# Mutating a minibinder against bacterial phosphoribosyl-AMP cyclohydrolase

The chemical problem at this site on bacterial phosphoribosyl-AMP cyclohydrolase is to cover a mixed surface. Aromatic and aliphatic side chains lie among hydroxyls and charges, many of them on loops. A binder has to bury the nonpolar patches while leaving polar groups a partner or access to water. All structures and binding outcomes here come from computation, and none has been measured.

Target sequence: MRPQTRKEPQNVPEFAERSSRELVETGTVLAPKFDADGLIPAVTTDYATGELLMVAYMNAEAFKKTIELGEAVYWSRSRKEIWHKGATSGLVQKVREIRVDCDQDAVWLRVESVGGACCHVGYRSCFYRSVPAGGGGAEYALVYEETEKAFDPEKVYGKK

Starting 64-residue minibinder: QEADVSPQEIDYLLNVYYMVAPGDESPEDAELYAELGVPGLAPDAEVVDDEELVRRLRRWLAAQ

This is the structural model for those sequences.
């Protein structure tokens, strides 16, 4: 019997090459298309309700970590860093399903959002305001759709 | 000394850090980051890991 004293190197999964339209659009291999900045958009919805929570970006590393961990990992464009949302707070987005669009240039994360705010302003969804449409006159205004923040930032500042 | 900080407070702090471009912070968020000694107003001046940012928040809250 051979001793198992040495770890086998882990194969790091790689995305497939985008070698044909047929492979990308009708095949079963994961071959994401990243844009010129190495990014792919990620649309995140609540798994239970279908509510659109946020839109963010992933680079290849972030997408691979999302798959590996089953928790949403993004690329912060403003900080140029991996952003494992909720890892330090405990308020992660647990991935229940990942979908890609037909040419694999967008990602749809269906998540269970632990503890709730997706928005830096404190709302559960980043899409907390609407633009009226179809009324005949263009009024470029916003209407609040959320009635209550999931988190009130006044308490973050430690109201004395 | 450090104050207790809720998961929601940590989450909010980090959401602002990762989601808001430097210079786009609300005046309240910019003031908080300045008090934490994080150059949130100065783009890319310093990289502060999440644990250090949370430690600074705890100390700031304890001093309030």
């Amino acid at each position: 019997m051979r001793p198992q004293t040495r770890k086998e190197p882990q194969n790091v999964p790689e995305f497939a090459e985008r070698s044909s339209r047929e492979l990308v659009e009708t095949g079963t291999v994961l071959a994401p298309k990243f844009d010129a900045d190495g990014l792919i958009p990620a649309v995140t919805t609540d798994y239970a309700t279908g509510e659109l929570l946020m839109v963010a970006y992933m680079n290849a590393e972030a997408f691979k970590k999302t798959i590996e961990l089953g928790e949403a990992v993004y690329w912060s464009r403003s900080r140029k860093e991996i952003w494992h949302k909720g890892a330090t707070s405990g308020l992660v987005q647990k991935v229940r399903e990942i979908r890609v669009d037909c040419d694999q240039d967008a990602v749809w994360l269906r998540v269970e959002s632990v503890g709730g705010a997706c928005c830096h302003v404190g709302y559960r969804s980043c899409f907390y305001r609407s633009v009226p449409a179809g009324g005949g006159g263009a009024e470029y205004a916003l209407v609040y759709e959320e009635t209550e923040k999931a988190f009130d930032p006044e308490k973050v500042y430690g109201k004395k | 000394q450090e104050a207790d900080v809720s998961p929601q407070e940590i989450d909010y702090l980090l959401n602002v850090y990762y989601m808001v471009a430097p210079g786009d912070e609300s005046p309240e968020d910019a003031e908080l980051y300045a008090e934490l000694g994080v150059p949130g107003l100065a783009p890319d001046a310093e990289v502060v890991d999440d644990e250090e940012l949370v430690r600074r928040l705890r100390r700031w809250l304890a001093a309030q």

In the starting model, the binder's first helix runs from target Leu91 and Phe151 past Thr88, Ser89 and His120 toward Arg79 and Trp83. Every mutation is in the binder. Each variant is built on and compared with the working design, the best so far, which is initially the starting sequence.

## Variant 1: Ile10Met and Asn15Ser

Ile10Met with Asn15Ser sends predicted affinity down. Met10 covers target Thr88 and Ser89 as isoleucine does. Ser15 still touches target His120 but loses asparagine's hydrogen bond to Lys85, probably for lack of reach. Binder Asp11 picks up a salt bridge to that lysine, apparently without making up the difference.

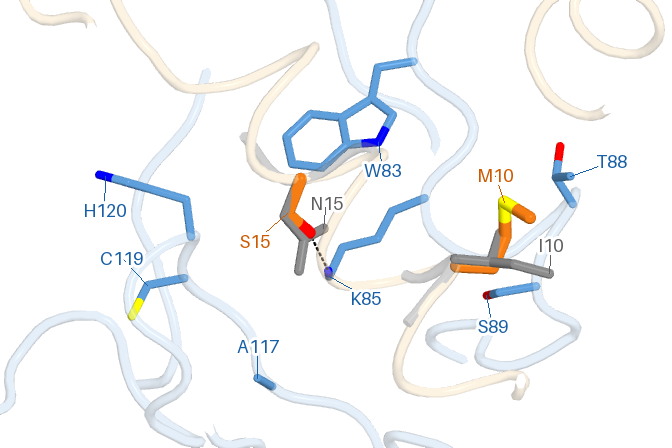
Asn15Ser and Ile10Met near target Lys85, Thr88, Ser89 and His120, with old side chains gray, new ones orange and target residues blue. In every panel, a dashed line is a polar contact in that particular model; the text counts only contacts that most of the models share.

## Variant 2: Pro7Ile and Ile10Phe

Following Pro7Ile and Ile10Phe, the target is expected to be bound far more weakly. In the working design, Pro7 rests on target Leu91 and Ile10 on Thr88 and Ser89. The variant cannot be placed reliably, so its contacts are unknown. Proline suits the start of a helix and a phenyl ring needs room, so either change could be at fault.

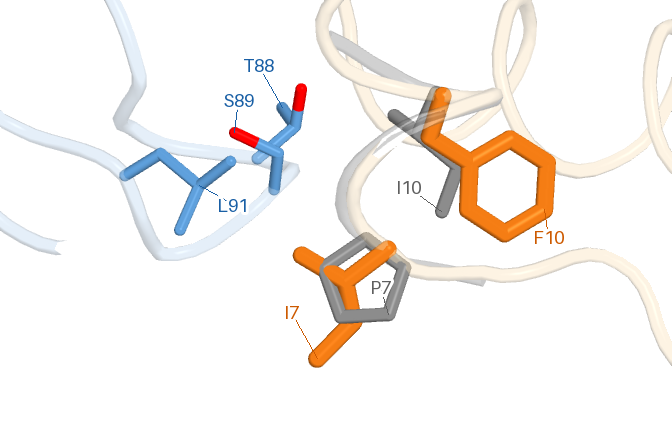
Pro7Ile and Ile10Phe with target Thr88, Ser89 and Leu91.

## Variant 3: Tyr18Ile and Val20Asn

For Tyr18Ile with Val20Asn, computed binding is lower. Ile18 retains the backbone hydrogen bonds to target Ser76 and Ser78 and the packing against Arg79, Glu81 and Trp83, though it offers less surface than a ring. In the loop after the first helix, Asn20 gives up valine's contact with target His120 for a backbone hydrogen bond to Arg79. Poorer nonpolar coverage at either position is a plausible cause.

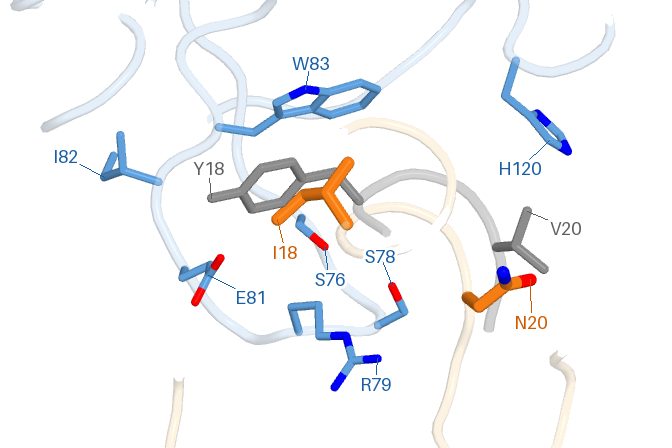
Tyr18Ile and Val20Asn with target Ser76, Ser78, Arg79, Glu81, Trp83 and His120.

## Variant 4: Asp11Glu and Met19Arg

Versus the working design, the Asp11Glu and Met19Arg variant is predicted to bind about equally well. The longer Glu11 keeps its contacts with target Ser89 and Leu91 and adds a salt bridge to Lys85. Arg19 stays on target Trp83, leaves His120 and hydrogen-bonds to the backbone of target Val55. The new polar contacts may only repay the cost of taking charges out of water. The pair is not kept.

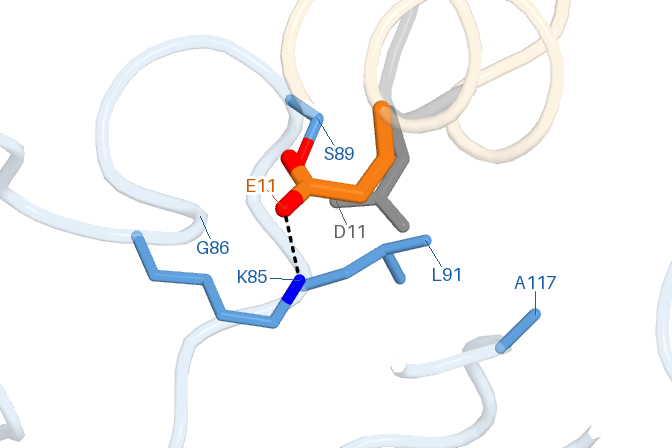
Asp11Glu with target Lys85, Ser89 and Leu91.

## Variant 5: Val20Pro and Leu57Arg

Val20Pro with Leu57Arg brings a steep fall in predicted affinity, and no dependable binding arrangement emerges. Val20 normally lies against target His120, while Leu57 in the third helix has no consistent target contact. Proline may distort the loop, or arginine may disrupt the binder's own packing.

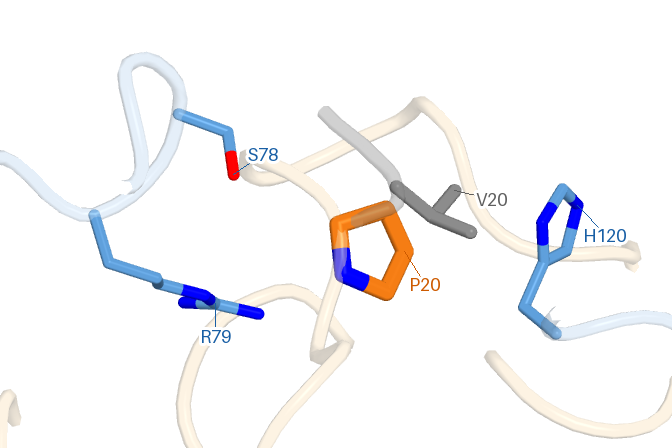
Val20Pro near target Ser78, Arg79 and His120, with the variant overlaid on the earlier design's pose.

## Variant 6: Tyr18Phe and Ala21Asp

After Tyr18Phe and Ala21Asp, the target should be bound about as well as before, according to the model. Phe18 reproduces tyrosine's contacts, including those with target Arg79, Glu81 and Trp83, which suggests that the hydroxyl is dispensable in this setting. Loop residue 21 only grazes target Ser78 as either alanine or aspartate. The working design stands.

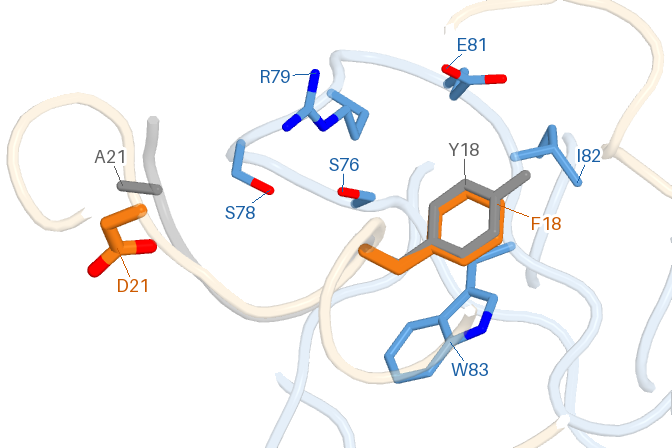
Tyr18Phe and Ala21Asp with target Ser76, Ser78, Arg79, Glu81 and Trp83.

## Variant 7: Glu9Asn and Val54Arg

With Glu9Asn and Val54Arg, modelled binding is lower. Asn9 still meets target Phe151 and Val156, but it is shorter, uncharged and less suited to a helix. Arg54 in the third helix hydrogen-bonds to the backbone of target Thr88, which valine hardly reaches. The contacts alone do not explain the decline.

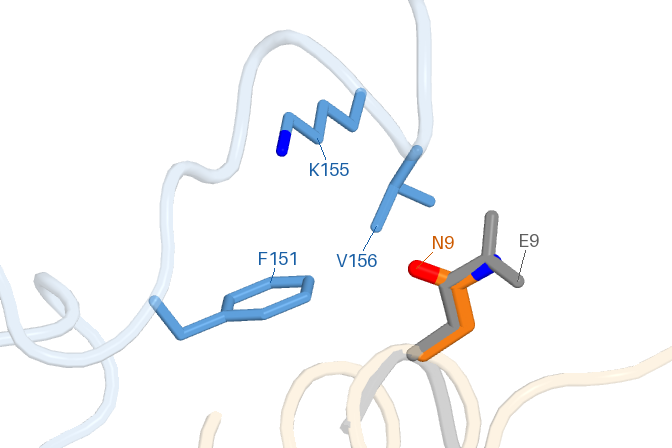
Glu9Asn with target Phe151, Lys155 and Val156.

## Variant 8: Tyr17Asp and Val20His

Against the working design, the Tyr17Asp and Val20His variant is the weaker predicted binder. Asp17 replaces tyrosine's packing and backbone hydrogen bond at target Arg79 with a salt bridge. His20 keeps touching target His120 and adds a hydrogen bond to it, and both new residues bond to target Ser78 through backbone. These polar links must compete with water and may be worth less than a ring lying along the arginine.

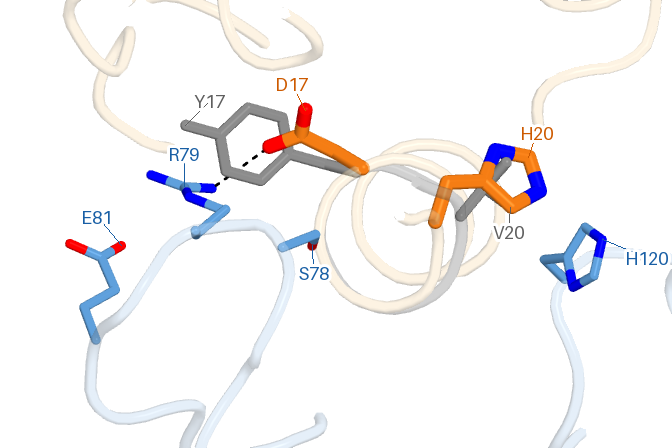
Tyr17Asp and Val20His with target Ser78, Arg79, Glu81 and His120.

## Variant 9: Val16Ile and Asp50Met

Val16Ile with Asp50Met leaves predicted affinity roughly flat. Residue 16 remains at the fringe of target His120. In the third helix, Met50 loses aspartate's hydrogen bond and packing with target Thr88 and only brushes Glu81, so that bond seems expendable. Neither mutation is carried forward.

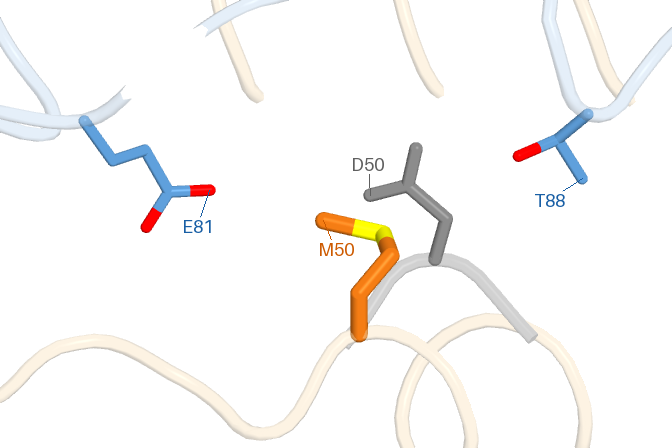
Asp50Met with target Glu81 and Thr88.

## Variant 10: Asn15Glu and Tyr17Asp

Following Asn15Glu and Tyr17Asp, binding is expected to be much weaker, and the model finds no trustworthy placement. The mutations replace the amide that bonds to target Lys85 and the ring that covers Arg79. Acids might seem natural partners for these basic residues, but partly burying a carboxylate is costly, which could explain the result.

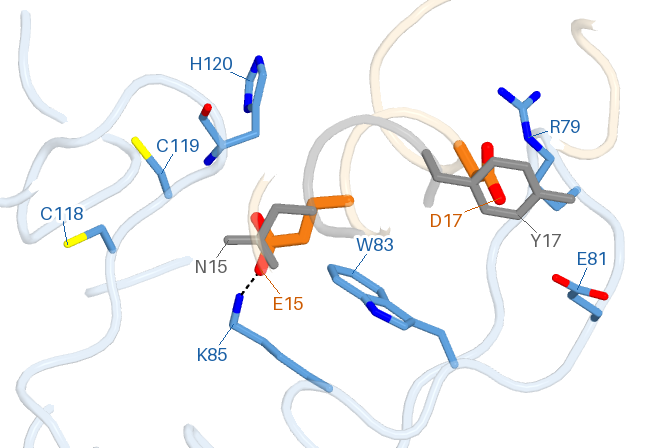
Asn15Glu and Tyr17Asp with target Arg79, Trp83, Lys85 and His120.

## Variant 11: Gln8Tyr and Gln64Thr

For Gln8Tyr with Gln64Thr, computed binding is about steady. Tyr8 extends glutamine's contact with target Phe151 to Leu91 and Gly116, and the terminal Thr64 settles against target Lys159. Meanwhile binder Pro7 leaves target Leu91, and binder Ile10 and Leu14 leave Thr88. Packing appears to be redistributed with no net benefit, and the pair is dropped.

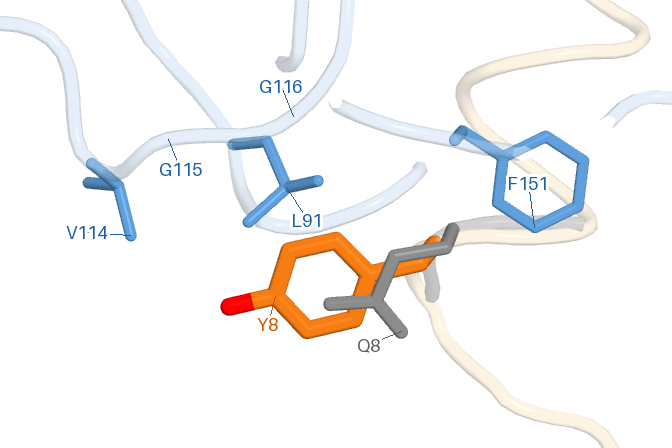
Gln8Tyr with target Leu91, Gly116 and Phe151.

## Variant 12: Tyr17Asn and Val20Tyr

Compared with the working design, the Tyr17Asn and Val20Tyr variant probably binds more weakly in the model. Asn17 almost loses touch with target Arg79. Tyr20 keeps the packing on target His120 and adds a hydrogen bond to it, plus a backbone bond to Ser78. As in variant 8, new bonds at position 20 do not appear to offset losing the ring at 17, though replacing valine may itself carry a cost.

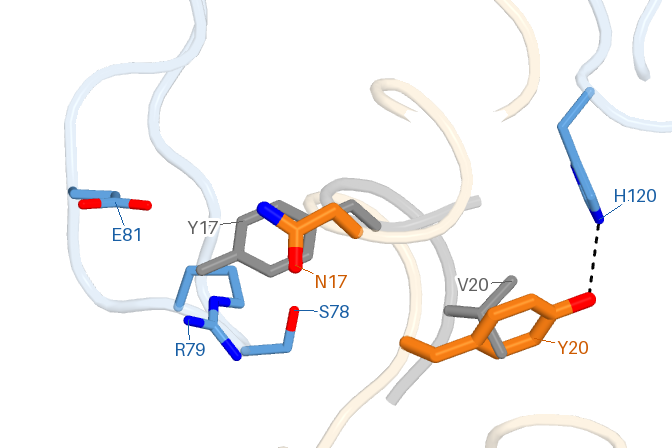
Val20Tyr and Tyr17Asn with target Ser78, Arg79, Glu81 and His120.

## Variant 13: Tyr18Leu and Val47Ile

Tyr18Leu with Val47Ile takes predicted affinity down. Leu18 has the same target neighbours as tyrosine, including Arg79 and Trp83, and loop residue 47 stays marginal to target Glu81. Binder Met19 loses contact with target His120, while polar contacts appear elsewhere. Together with variant 3, this suggests that a branched side chain fits position 18 less well than a flat ring.

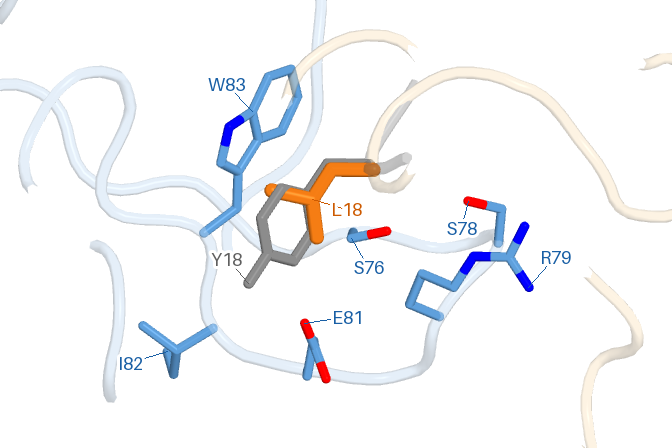
Tyr18Leu with target Ser76, Ser78, Arg79, Glu81 and Trp83.

## Variant 14: Gln8Ala and Tyr33Phe

After Gln8Ala and Tyr33Phe, the target is predicted to be bound more tightly, and this variant becomes the working design. Ala8 still touches target Phe151. Residue 33, in the second helix, has no lasting target contact before or after. A backbone hydrogen bond to target Arg79 passes from binder Tyr17 to Leu41. The contacts give no clear reason for the gain, although alanine may steady the helix or phenylalanine may improve internal packing.

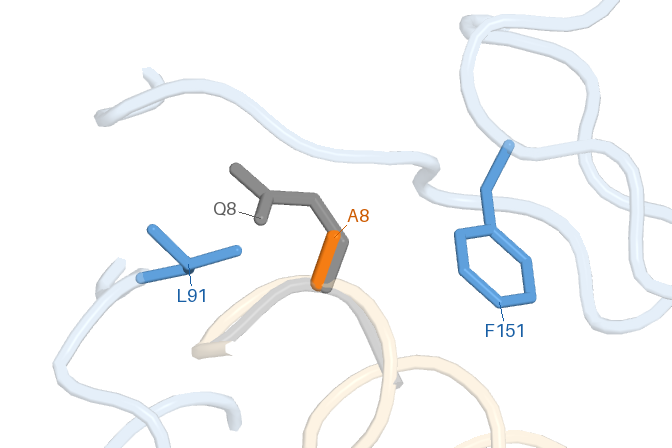
Gln8Ala with target Leu91 and Phe151.

## Variant 15: Tyr18Leu and Glu51Asp

For Tyr18Leu with Glu51Asp, modelled binding is far lower. Leu18 again preserves tyrosine's partners, and residue 51 in the third helix still only skims target Thr88. Binder Asp50 now sits close to target Glu81, a like-charge pairing. That repulsion may compound the loss of the ring and make this drop larger than the one in variant 13.

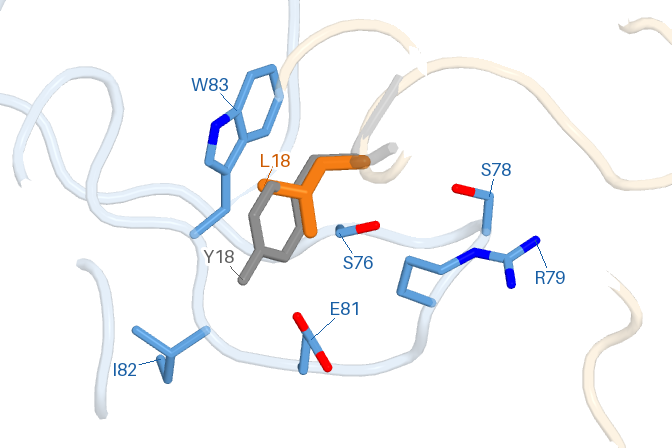
Tyr18Leu beside target Ser76, Arg79, Glu81, Ile82 and Trp83.

## Variant 16: Ile10Leu and Tyr18Phe

Versus the working design, the Ile10Leu and Tyr18Phe variant is expected to be the weaker binder. Phe18 holds tyrosine's contacts, but Leu10 keeps only target Thr88 and loses Ser89. Binder Pro7 also leaves target Leu91, and binder Asp50 stops packing against Thr88. Since Phe18 is tolerated in variant 6, suspicion falls on leucine's different branching, although the backgrounds differ.

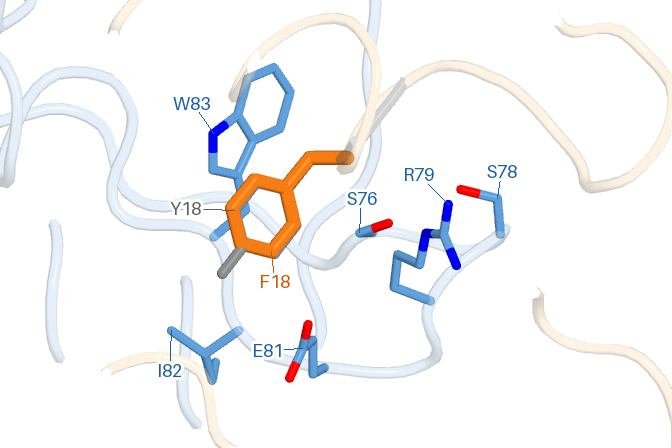
Tyr18Phe with target Ser76, Ser78, Arg79, Glu81 and Trp83.

## Variant 17: Ala8Gln and Glu28Gln

Ala8Gln with Glu28Gln moves predicted affinity up, and this variant becomes the working design. Position 8 returns to its starting residue and remains on target Phe151. In the second helix, Glu28 lies close to the like charge of target Glu154, whereas the neutral Gln28 packs against Tyr157. Binder Trp60 also reaches that tyrosine, and binder Asn15 gains contact with target Cys119. Relief of repulsion is a reasonable explanation, but neither mutation is tested alone.

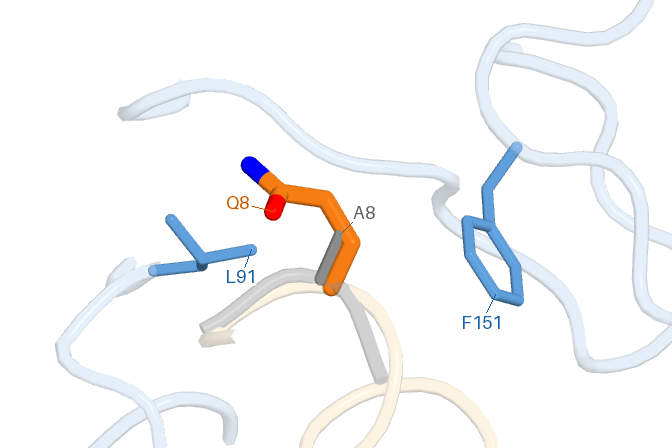
Ala8Gln with target Leu91 and Phe151.

## Variant 18: Glu9Trp and Ile10Tyr

Following Glu9Trp and Ile10Tyr, the target is expected to be bound much less well. Trp9 still contacts target Phe151 and Val156 but forfeits the salt bridge that Glu9 makes to Lys159 in the working design. Tyr10 stays on target Thr88 and Ser89. Binder Pro7 slips off target Leu91, and binder Tyr12 leaves Val156 and Tyr157, suggesting that the bulky rings displace the helix.

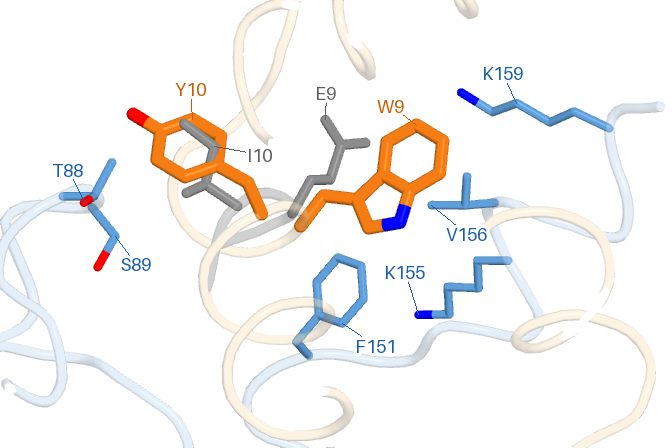
Glu9Trp and Ile10Tyr with target Thr88, Ser89, Phe151, Val156 and Lys159.

## The final design

The best design overall is variant 17, which differs from the start only by Glu28Gln and Tyr33Phe. Its interface is modelled with confidence, and it is predicted to bind far better than the starting design.

Final sequence: QEADVSPQEIDYLLNVYYMVAPGDESPQDAELFAELGVPGLAPDAEVVDDEELVRRLRRWLAAQ

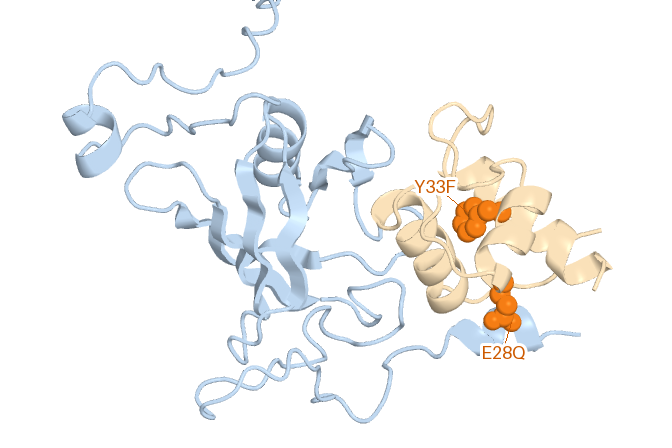
The whole final complex, with the target pale blue, the binder pale orange and the side chains that differ from the start as orange spheres.

## What the predictions favor for this target

The binder's first helix carries most of the interface. Because mutations come in pairs, the preferences at each position are inferences. The predictions favor aromatic rings at binder position 17, along target Arg79, and at 18, beside Trp83, where phenylalanine can be tolerated. They favor Ile10 over target Thr88 and Ser89, a neutral Asn15 bonding to Lys85, and a compact Val20 against His120. Glu9 combines packing on target Phe151 and Val156 with a salt bridge to Lys159. Binder Tyr12, which is never mutated, spans target His120, Phe151 and Tyr157.

Outside that helix, the favored design has a neutral amide at binder position 28, joining Asp29, Leu32 and Trp60 around target Tyr157, and phenylalanine at 33, away from the interface. Positions 8, 11, 19 and 50 appear to accept some variation.

The predictions argue against acids close to target Glu154 or Glu81, large rings at binder positions 9 and 10, aliphatic replacements at 18, and trading the ring at 17 for a small polar group. Added hydrogen bonds and salt bridges do not reliably improve predicted binding, so the safer course is to preserve the existing packing and remove nearby like charges.